Scientist: The target is a BTB domain-containing protein from sordariomyceta: MTNATVSQILDIVPDGDIILVVGPDKTKLRVKSMLLMAASKPFLAMLRLNWKEGHDMQQQNGPHEVSLPDDNATAMEIICAVIHFQNDKIPQTLPASDVLAVALAADKYDFLNAI

The starting binder is a nanobody: QVQLVESGGGLVQAGGSLRLSCAASGRISSDDVVGWFRQAPGKEREFVAVVSLGFGITDYAHSVKGRFTISRDNAKNTVYLQMNSLKPEDTAVYYCAVRNLYGNADEYDYWGQGTQVTVSS

Co-folded model of the target and the binder:
């Protein structure tokens, strides 16, 4: 029962303006949209196109949620920590399956230049 | 050319559920985005939900978040809108539409004919 899909938000950075809801467990990651968009053309296209009016913090109270249901939550947490310069949140060692998951997510979202 | 056909609408009591389908024919690719929109009589068409076919990223209008789920089955060229906990204010004609992810965000290129959803109290 513990650590199942909880609605608690994991802060990659506490001042993030969006929440990524990742994978089947709906893991919530608070991030800065500007850093995602700078590091990833797919995120630039999705966040700029889908949320121009709805992403404006002054028009919405609190951070907007964006769902990534097909993505690996561990991989996205690691990648987001990297692109937000949160080195203390990056594991020193990873199982081979997590290394593969990070590589697949980085390739999918074209994060290779940032990682 | 792409043709979009919605189905699955109908009459349902408040608190009920419906699943809408948007079947696409013609050229559709992983670079496309499919959105669901709705229009109640006398009101402007409003955004409901969107999914990227290639990336699977989804988003929702605030009014439906937590109650509606958009999904896609790329093998069947079909996008679904699962609508749970329906309320009378969800009554509208529901349309699906498609655009290119990297194109003009304000203009969907192709629209379906719409399917009526009526939620009675």
């Amino acid at each position: 029962m513990t650590n199942a899909t909880v609605s608690q938000i994991l802060d990659i950075v506490p001042d993030g303006d969006i929440i990524l809801v990742v994978g089947p467990d709906k893991t919530k990651l608070r991030v800065k949209s500007m850093l995602l968009m700078a590091a990833s053309k797919p995120f630039l296209a999705m966040l700029r196109l889908n949320w121009k009016e709805g992403h404006d913090m002054q028009q919405q109270n609190g951070p907007h949620e964006v769902s990534l249901p097909d993505d690996n939550a561990t991989a996205m947490e690691i990648i987001c920590a990297v692109i937000h310069f949160q080195n203390d949140k990056i594991p020193q060692t990873l199982p081979a399956s997590d290394v593969l998951a990070v590589a697949l997510a980085a390739d999918k979202y074209d994060f290779l230049n940032a990682i | 050319q792409v043709q979009l056909v919605e189905s699955g609408g109908g009459l349902v009591q408040a608190g009920g559920s419906l699943r809408l389908s948007c079947a696409a024919s013609g050229r559709i690719s992983s670079d496309d985005v499919v959105g669901w929109f709705r229009q109640a009589p006398g009101k402007e068409r409003e955004f409901v939900a969107v999914v990227s076919l290639g990336f699977g990223i989804t988003d929702y209008a605030h009014s439906v978040k937590g109650r509606f789920t958009i999904s896609r089955d790329n093998a069947k060229n079909t996008v679904y809108l699962q609508m749970n906990s329906l309320k009378p204010e969800d009554t509208a004609v529901y349309y699906c539409a498609v655009r290119n992810l990297y194109g003009n965000a304000d203009e969907y290129d192709y629209w379906g004919q719409g399917t009526q959803v009526t939620v009675s109290s």

How does it sit?

Colleague: Mostly through CDR2, numbering sequentially along each chain. The binder's Phe55 and Ile57 cover a largely hydrophobic patch formed by the target's Pro42, Phe43, Met46, Leu68, Lys108 and Tyr109, while Thr58 pairs backbones with the target's strand at Ser67. In CDR3, Leu101 and Tyr102 rest on the target's helix around Ala45. These structures, like every change in binding we discuss, are predictions rather than measurements.

Scientist: What does a round with leucine in place of Arg99 and isoleucine in place of Gly103 do?

Colleague: It ranks far lower, with no reliable pose. Leucine cannot supply Arg99's hydrogen bond to the target's Asn50, and isoleucine adds bulk where glycine grazed the target's Leu49. Either could be responsible. The start remains the working design until something outranks it.

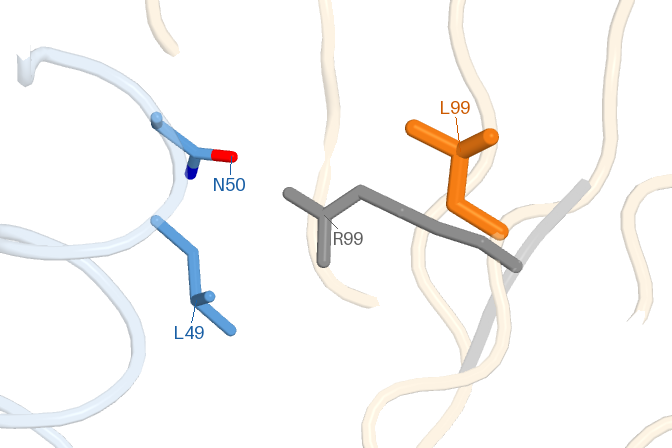
Leucine in place of Arg99, overlaid on the earlier pose near target Leu49 and Asn50, with the old side chain gray, the new orange and the target blue. In every panel, a dashed line is a polar contact in that particular model; the text follows the consensus of the predictions, so the two can differ.

Scientist: Asparagine in place of Asp59, with lysine in place of Tyr102?

Colleague: That is expected to hurt badly, and the placement becomes uncertain. Asp59 hydrogen-bonded to the target's Trp51 and His64, and Tyr102 lay against its Ala45. Losing the charge or the ring might matter.

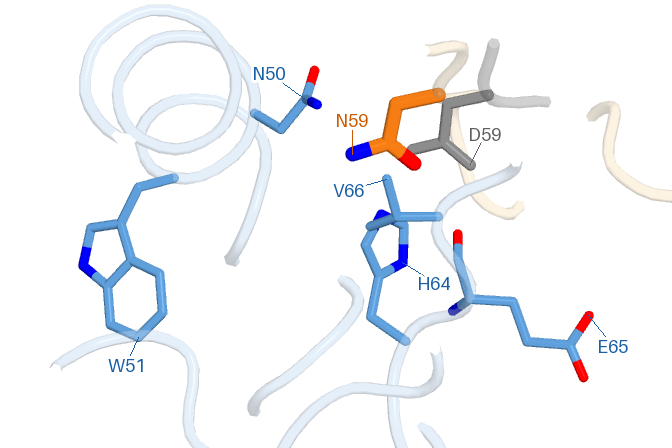
Asparagine in place of Asp59, near target Trp51 and His64.

Scientist: Isoleucine in place of Leu101, and aspartate in place of Ala105?

Colleague: The pair is predicted to be harmless, but is not kept. Isoleucine, similar in size and character, still touches the target's Ala45 and Met46. Asp105 finds no lasting partner, though the binder's Asp106 now meets the target's Lys52.

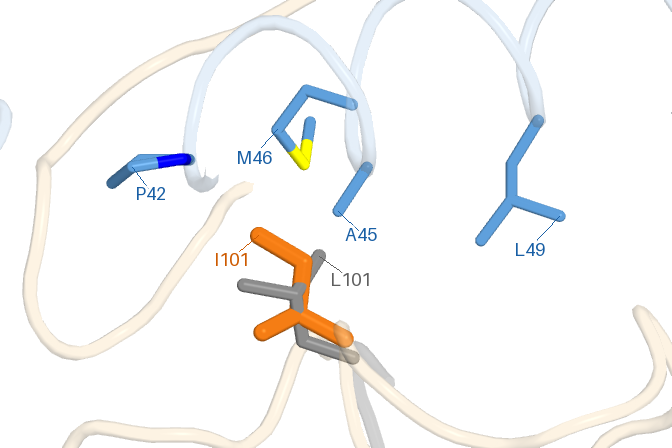
Isoleucine in place of Leu101, near target Ala45 and Met46.

Scientist: What about glutamate in place of Phe55 and tryptophan in place of Ala105?

Colleague: Much less likely to bind, by the model, which cannot settle on a pose. Ala105 had little contact, but Phe55 lay against the target's Pro42, Lys108 and Tyr109. A charged group probably replaces that ring poorly.

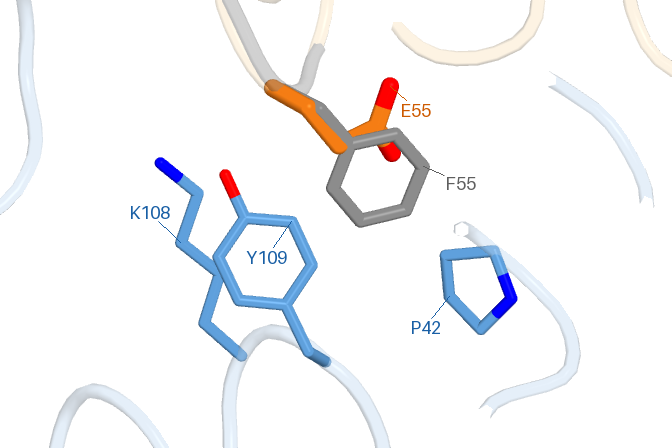
Glutamate in place of Phe55, overlaid on the earlier pose near target Pro42, Lys108 and Tyr109.

Scientist: Proline in place of Ser52, plus asparagine in place of Thr58?

Colleague: Far inferior by the score, without a dependable pose. Ser52 touched the target's Met46, and Thr58 bonded to its Ser67. Proline restricts the backbone and asparagine favors strands less than threonine, so either might distort CDR2.

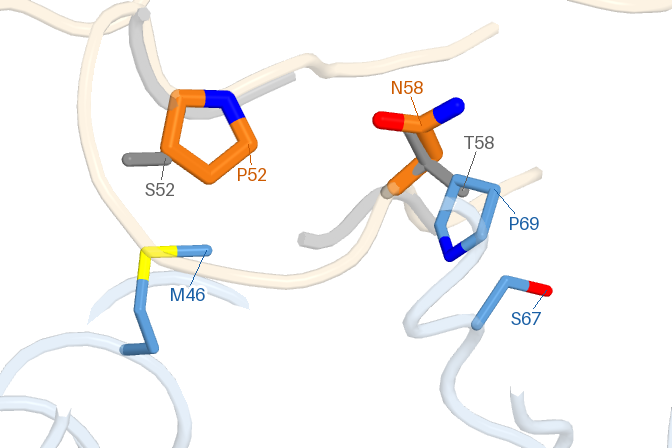
Proline in place of Ser52 and asparagine in place of Thr58, overlaid on the earlier pose near target Met46 and Ser67.

Scientist: Leucine in place of Ile57, and valine in place of Tyr102?

Colleague: The variant ranks much lower and has no clear placement. Ile57 fitted among the target's Phe43, Met46, Leu68 and Tyr109. Leucine branches differently and may fit poorly, but valine also removes the ring beside the target's Ala45.

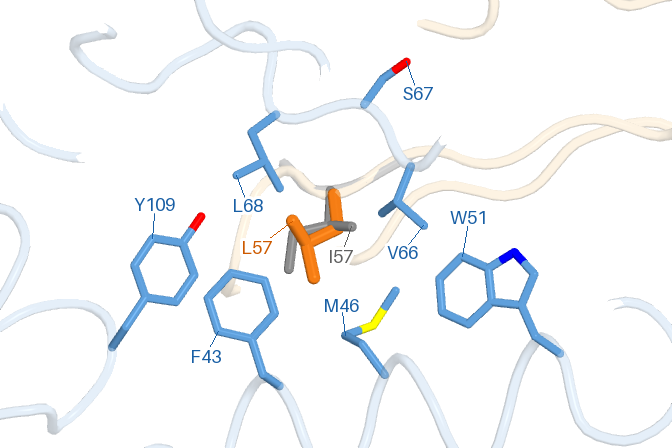
Leucine in place of Ile57, overlaid on the earlier pose near target Phe43, Met46, Leu68 and Tyr109.

Scientist: Aspartate in place of Ser52, with valine in place of Arg99?

Colleague: Those are predicted to be very harmful, leaving no trustworthy pose. Aspartate would put charge beside the target's hydrophobic Met46, and valine cannot make arginine's bond to its Asn50.

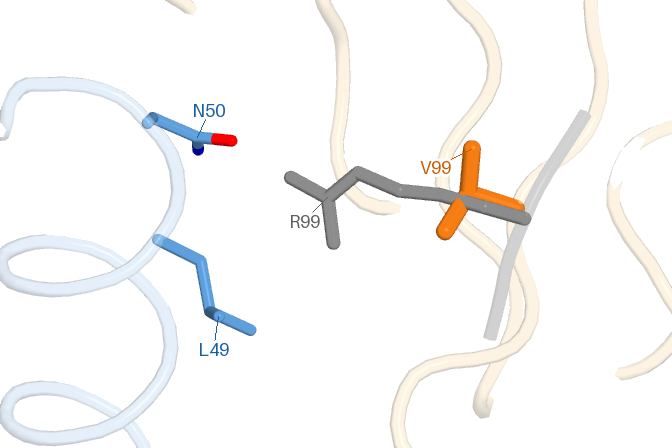
Valine in place of Arg99, overlaid on the earlier pose near target Leu49 and Asn50.

Scientist: Phenylalanine in place of Leu101, and tryptophan in place of Ala105?

Colleague: Inferior by the score. Phe101 adds the target's Pro42 to leucine's contacts, and Trp105 reaches its Lys52 and Glu53, but the binder's Ile57 loses the target's Phe43. The added bulk may unseat CDR2. Since a pose survives with Trp105, Glu55 looks the likelier cause of the earlier collapse.

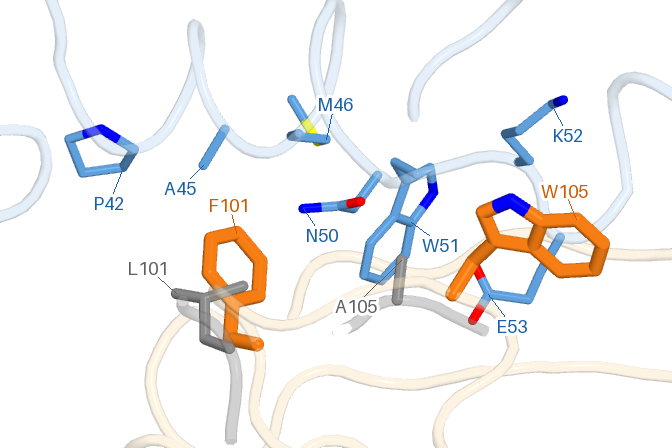
Phenylalanine in place of Leu101 and tryptophan in place of Ala105, near target Pro42, Ala45, Lys52 and Glu53.

Scientist: Glycine in place of Phe55, alongside isoleucine in place of Leu101?

Colleague: This ranks far lower, and the pose is unresolved. Ile101 was tolerated before, so suspicion falls on removing the ring that covered the target's Pro42, Lys108 and Tyr109.

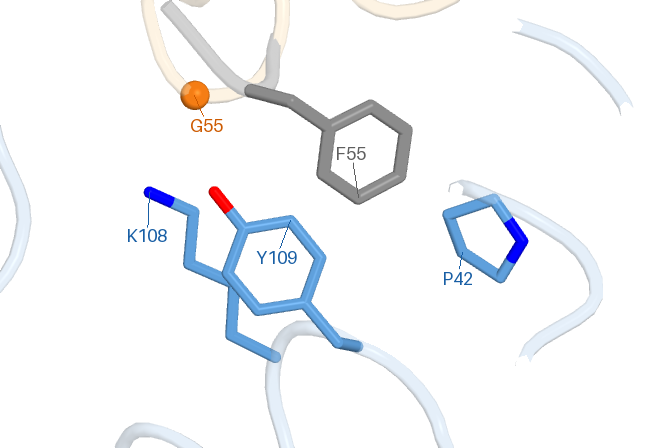
Glycine in place of Phe55, overlaid on the earlier pose near target Pro42, Lys108 and Tyr109.

Scientist: Glycine in place of Ile57, and tryptophan in place of Asp59?

Colleague: The model makes it much less likely to bind and cannot place it. Glycine would empty the hydrophobic pocket, while tryptophan may crowd the target's Trp51 and His64, aspartate's former partners.

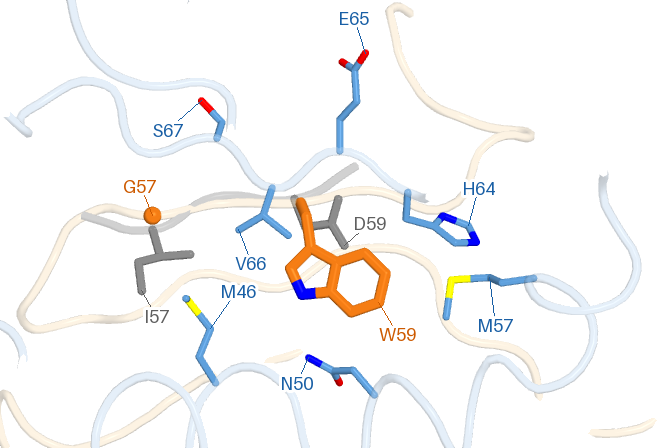
Glycine in place of Ile57 and tryptophan in place of Asp59, near target Met46, His64 and Val66.

Scientist: Methionine in place of Ile57, and aspartate in place of Gly103?

Colleague: That is expected to help, and it becomes the working design. Met57 keeps the target's Phe43, Met46 and Leu68, though not Tyr109, and Asp103 has no steady partner. The binder's Val33 gains the target's Leu49, and Asp59 gains its Asn50. Flexible methionine may let the surfaces settle together, but neither substitution is tested alone.

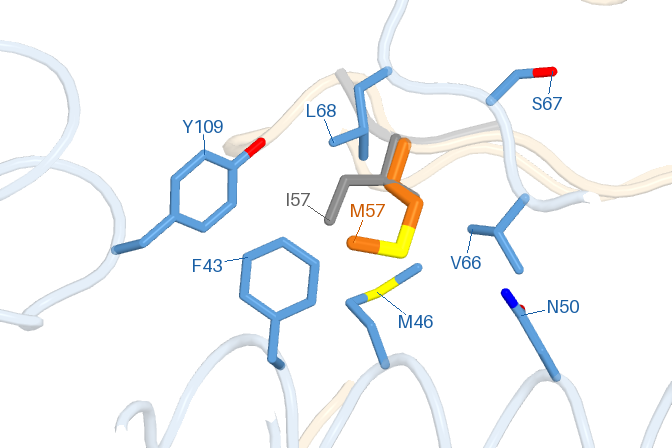
Methionine in place of Ile57, near target Phe43, Met46, Leu68 and Tyr109.

Scientist: From there, arginine in place of Tyr102 and lysine in place of Ala105?

Colleague: Far inferior by the score, with no credible pose. The ring on the target's Ala45 goes, and the new positive charges might be repelled by its Lys41 and Lys52.

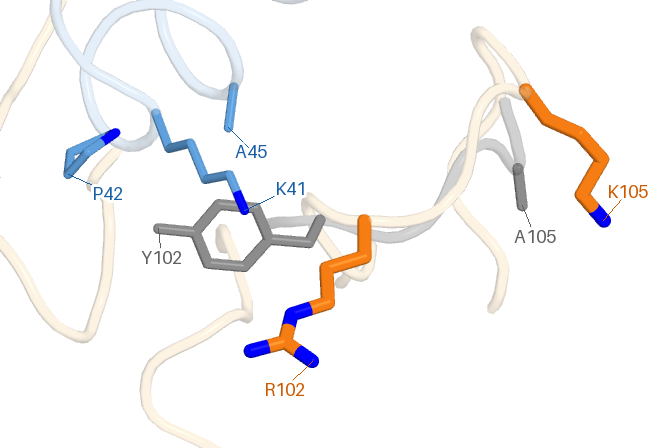
Arginine in place of Tyr102 and lysine in place of Ala105, with target Lys41, Pro42 and Ala45.

Scientist: Tyrosine in place of Leu101, and threonine in place of Ala105?

Colleague: The predicted harm is large. Yet Tyr101 keeps leucine's contacts and hydrogen-bonds to the backbone of the target's Pro42, and the binder's Arg99 gains a salt bridge to the target's Glu53. Thr105 holds nothing steadily. The contacts don't explain this drop.

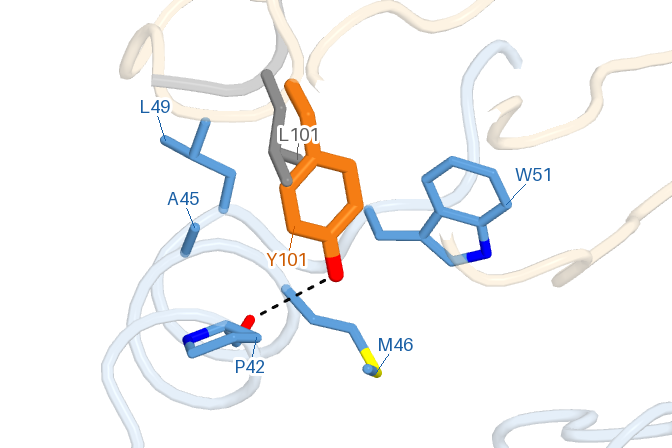
Tyrosine in place of Leu101, near target Pro42, Ala45 and Met46.

Scientist: Threonine in place of both Ser52 and Gly56?

Colleague: It ranks lower. Thr52 presses more closely on the target's Met46, and Thr56 hydrogen-bonds to its Asp70. But the binder's Arg72 loses its salt bridge to that aspartate, and Phe55 loses its backbone bond to the target's Lys108. The trade appears unfavorable.

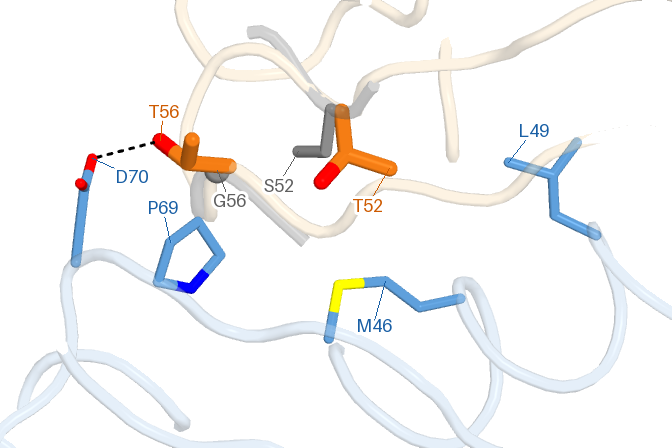
Threonine in place of Ser52 and Gly56, near target Met46, Pro69 and Asp70.

Scientist: Arginine in place of Asp59, with valine in place of the binder's Tyr108?

Colleague: Superior by the score, so both join the working design. Arg59 gives up aspartate's hydrogen bond to the target's His64 but still touches it, and forms a salt bridge with its Asp56. Tyr108 bonded to the target's Glu53; Val108 does so through the backbone and also meets its Trp51. The pose shifts, bringing the binder's Val33 and Phe37 against that tryptophan. Charge pairing and tighter packing may both contribute.

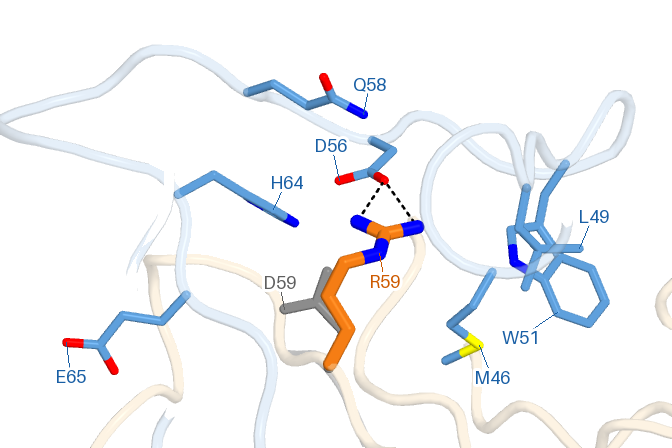
Arginine in place of Asp59, near target Trp51, Asp56 and His64.

Scientist: Serine in place of Thr58, and glutamate in place of Tyr102?

Colleague: They are expected to hurt. Ser58 preserves the backbone pairing, but Glu102 loses tyrosine's hold on the target's Lys41 and Ala45. The pose moves, the binder's Leu101 leaves the target's Met46, and the salt bridge to its Asp70 breaks. The missing ring is a plausible cause.

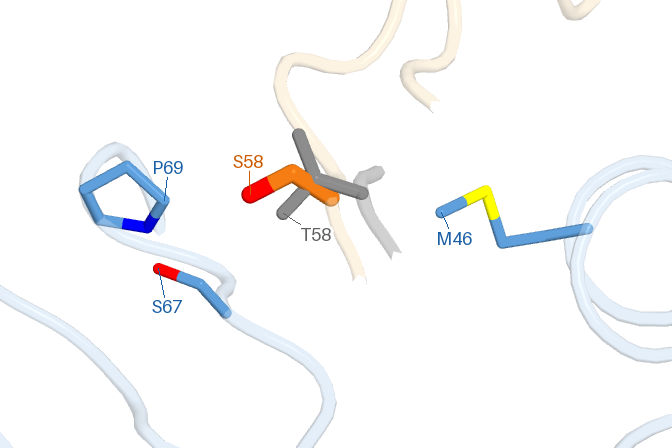
Serine in place of Thr58, near target Ser67 and Pro69.

Scientist: Phenylalanine in place of Tyr102, and aspartate in place of Glu107?

Colleague: It ranks about level and is not adopted. Phe102 keeps the target's Ala45 while losing Lys41, suggesting the hydroxyl is dispensable. Asp107 retains the salt bridge to the target's Lys52, though it lies near the like charge of its Glu53.

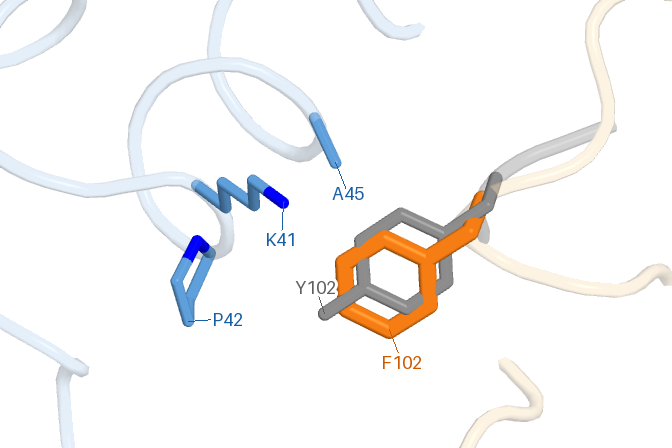
Phenylalanine in place of Tyr102, near target Lys41 and Ala45.

Scientist: Tyrosine in place of Val33, and valine in place of Thr58?

Colleague: Less likely to bind, by the model. Val58 keeps the backbone pairing. Tyr33 leaves the target's Trp51 and reaches its Pro42, Ala45 and Met46, while the binder's Leu101 and Tyr102 lose contacts on that helix. The larger ring seems to compete with CDR3.

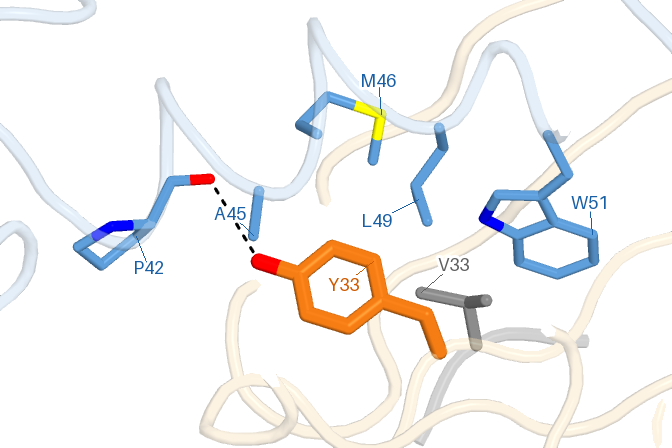
Tyrosine in place of Val33, near target Pro42, Ala45, Met46 and Trp51.

Scientist: Glycine in place of Phe55, and isoleucine in place of Met57?

Colleague: That is predicted to be very harmful, with no convincing pose. Isoleucine filled this pocket in the starting design, so the likelier cause is again the ring missing from the target's Pro42, Lys108 and Tyr109.

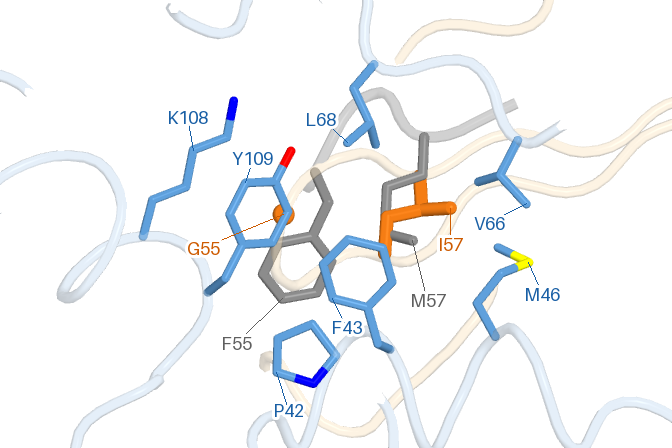
Glycine in place of Phe55 and isoleucine in place of Met57, near target Pro42, Phe43, Lys108 and Tyr109.

Scientist: Which design comes out best?

Colleague: The one carrying Met57, Arg59, Asp103 and Val108. It ranks far above the start, with a confidently predicted interface: QVQLVESGGGLVQAGGSLRLSCAASGRISSDDVVGWFRQAPGKEREFVAVVSLGFGMTRYAHSVKGRFTISRDNAKNTVYLQMNSLKPEDTAVYYCAVRNLYDNADEVDYWGQGTQVTVSS

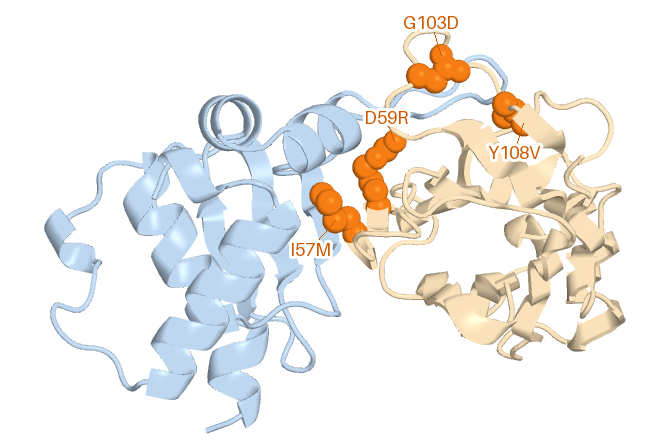
The final complex, with the target pale blue, the binder pale orange and the changed side chains as orange spheres.

Scientist: So what does this target want?

Colleague: The predictions favor a binder with an aromatic ring at 55 and methionine at 57 over the hydrophobic patch, and backbone pairing from 58 to the target's Ser67. Along the target's helix, they favor a medium aliphatic side chain at 101 and a ring at 102. The target's Trp51 is enclosed by the binder's Val33, Phe37, Phe47, Val50, Arg99 and Val108, while the binder's Arg59, Arg72 and Glu107 pair with the target's Asp56, Asp70 and Lys52, respectively.

Since substitutions come in pairs, the warnings are inferences: avoid stripping the rings at 55 and 102, making 99 hydrophobic, or adding bulk at 33, 52, 56 or 101. Extra contacts often come with a lower ranking when established ones are displaced.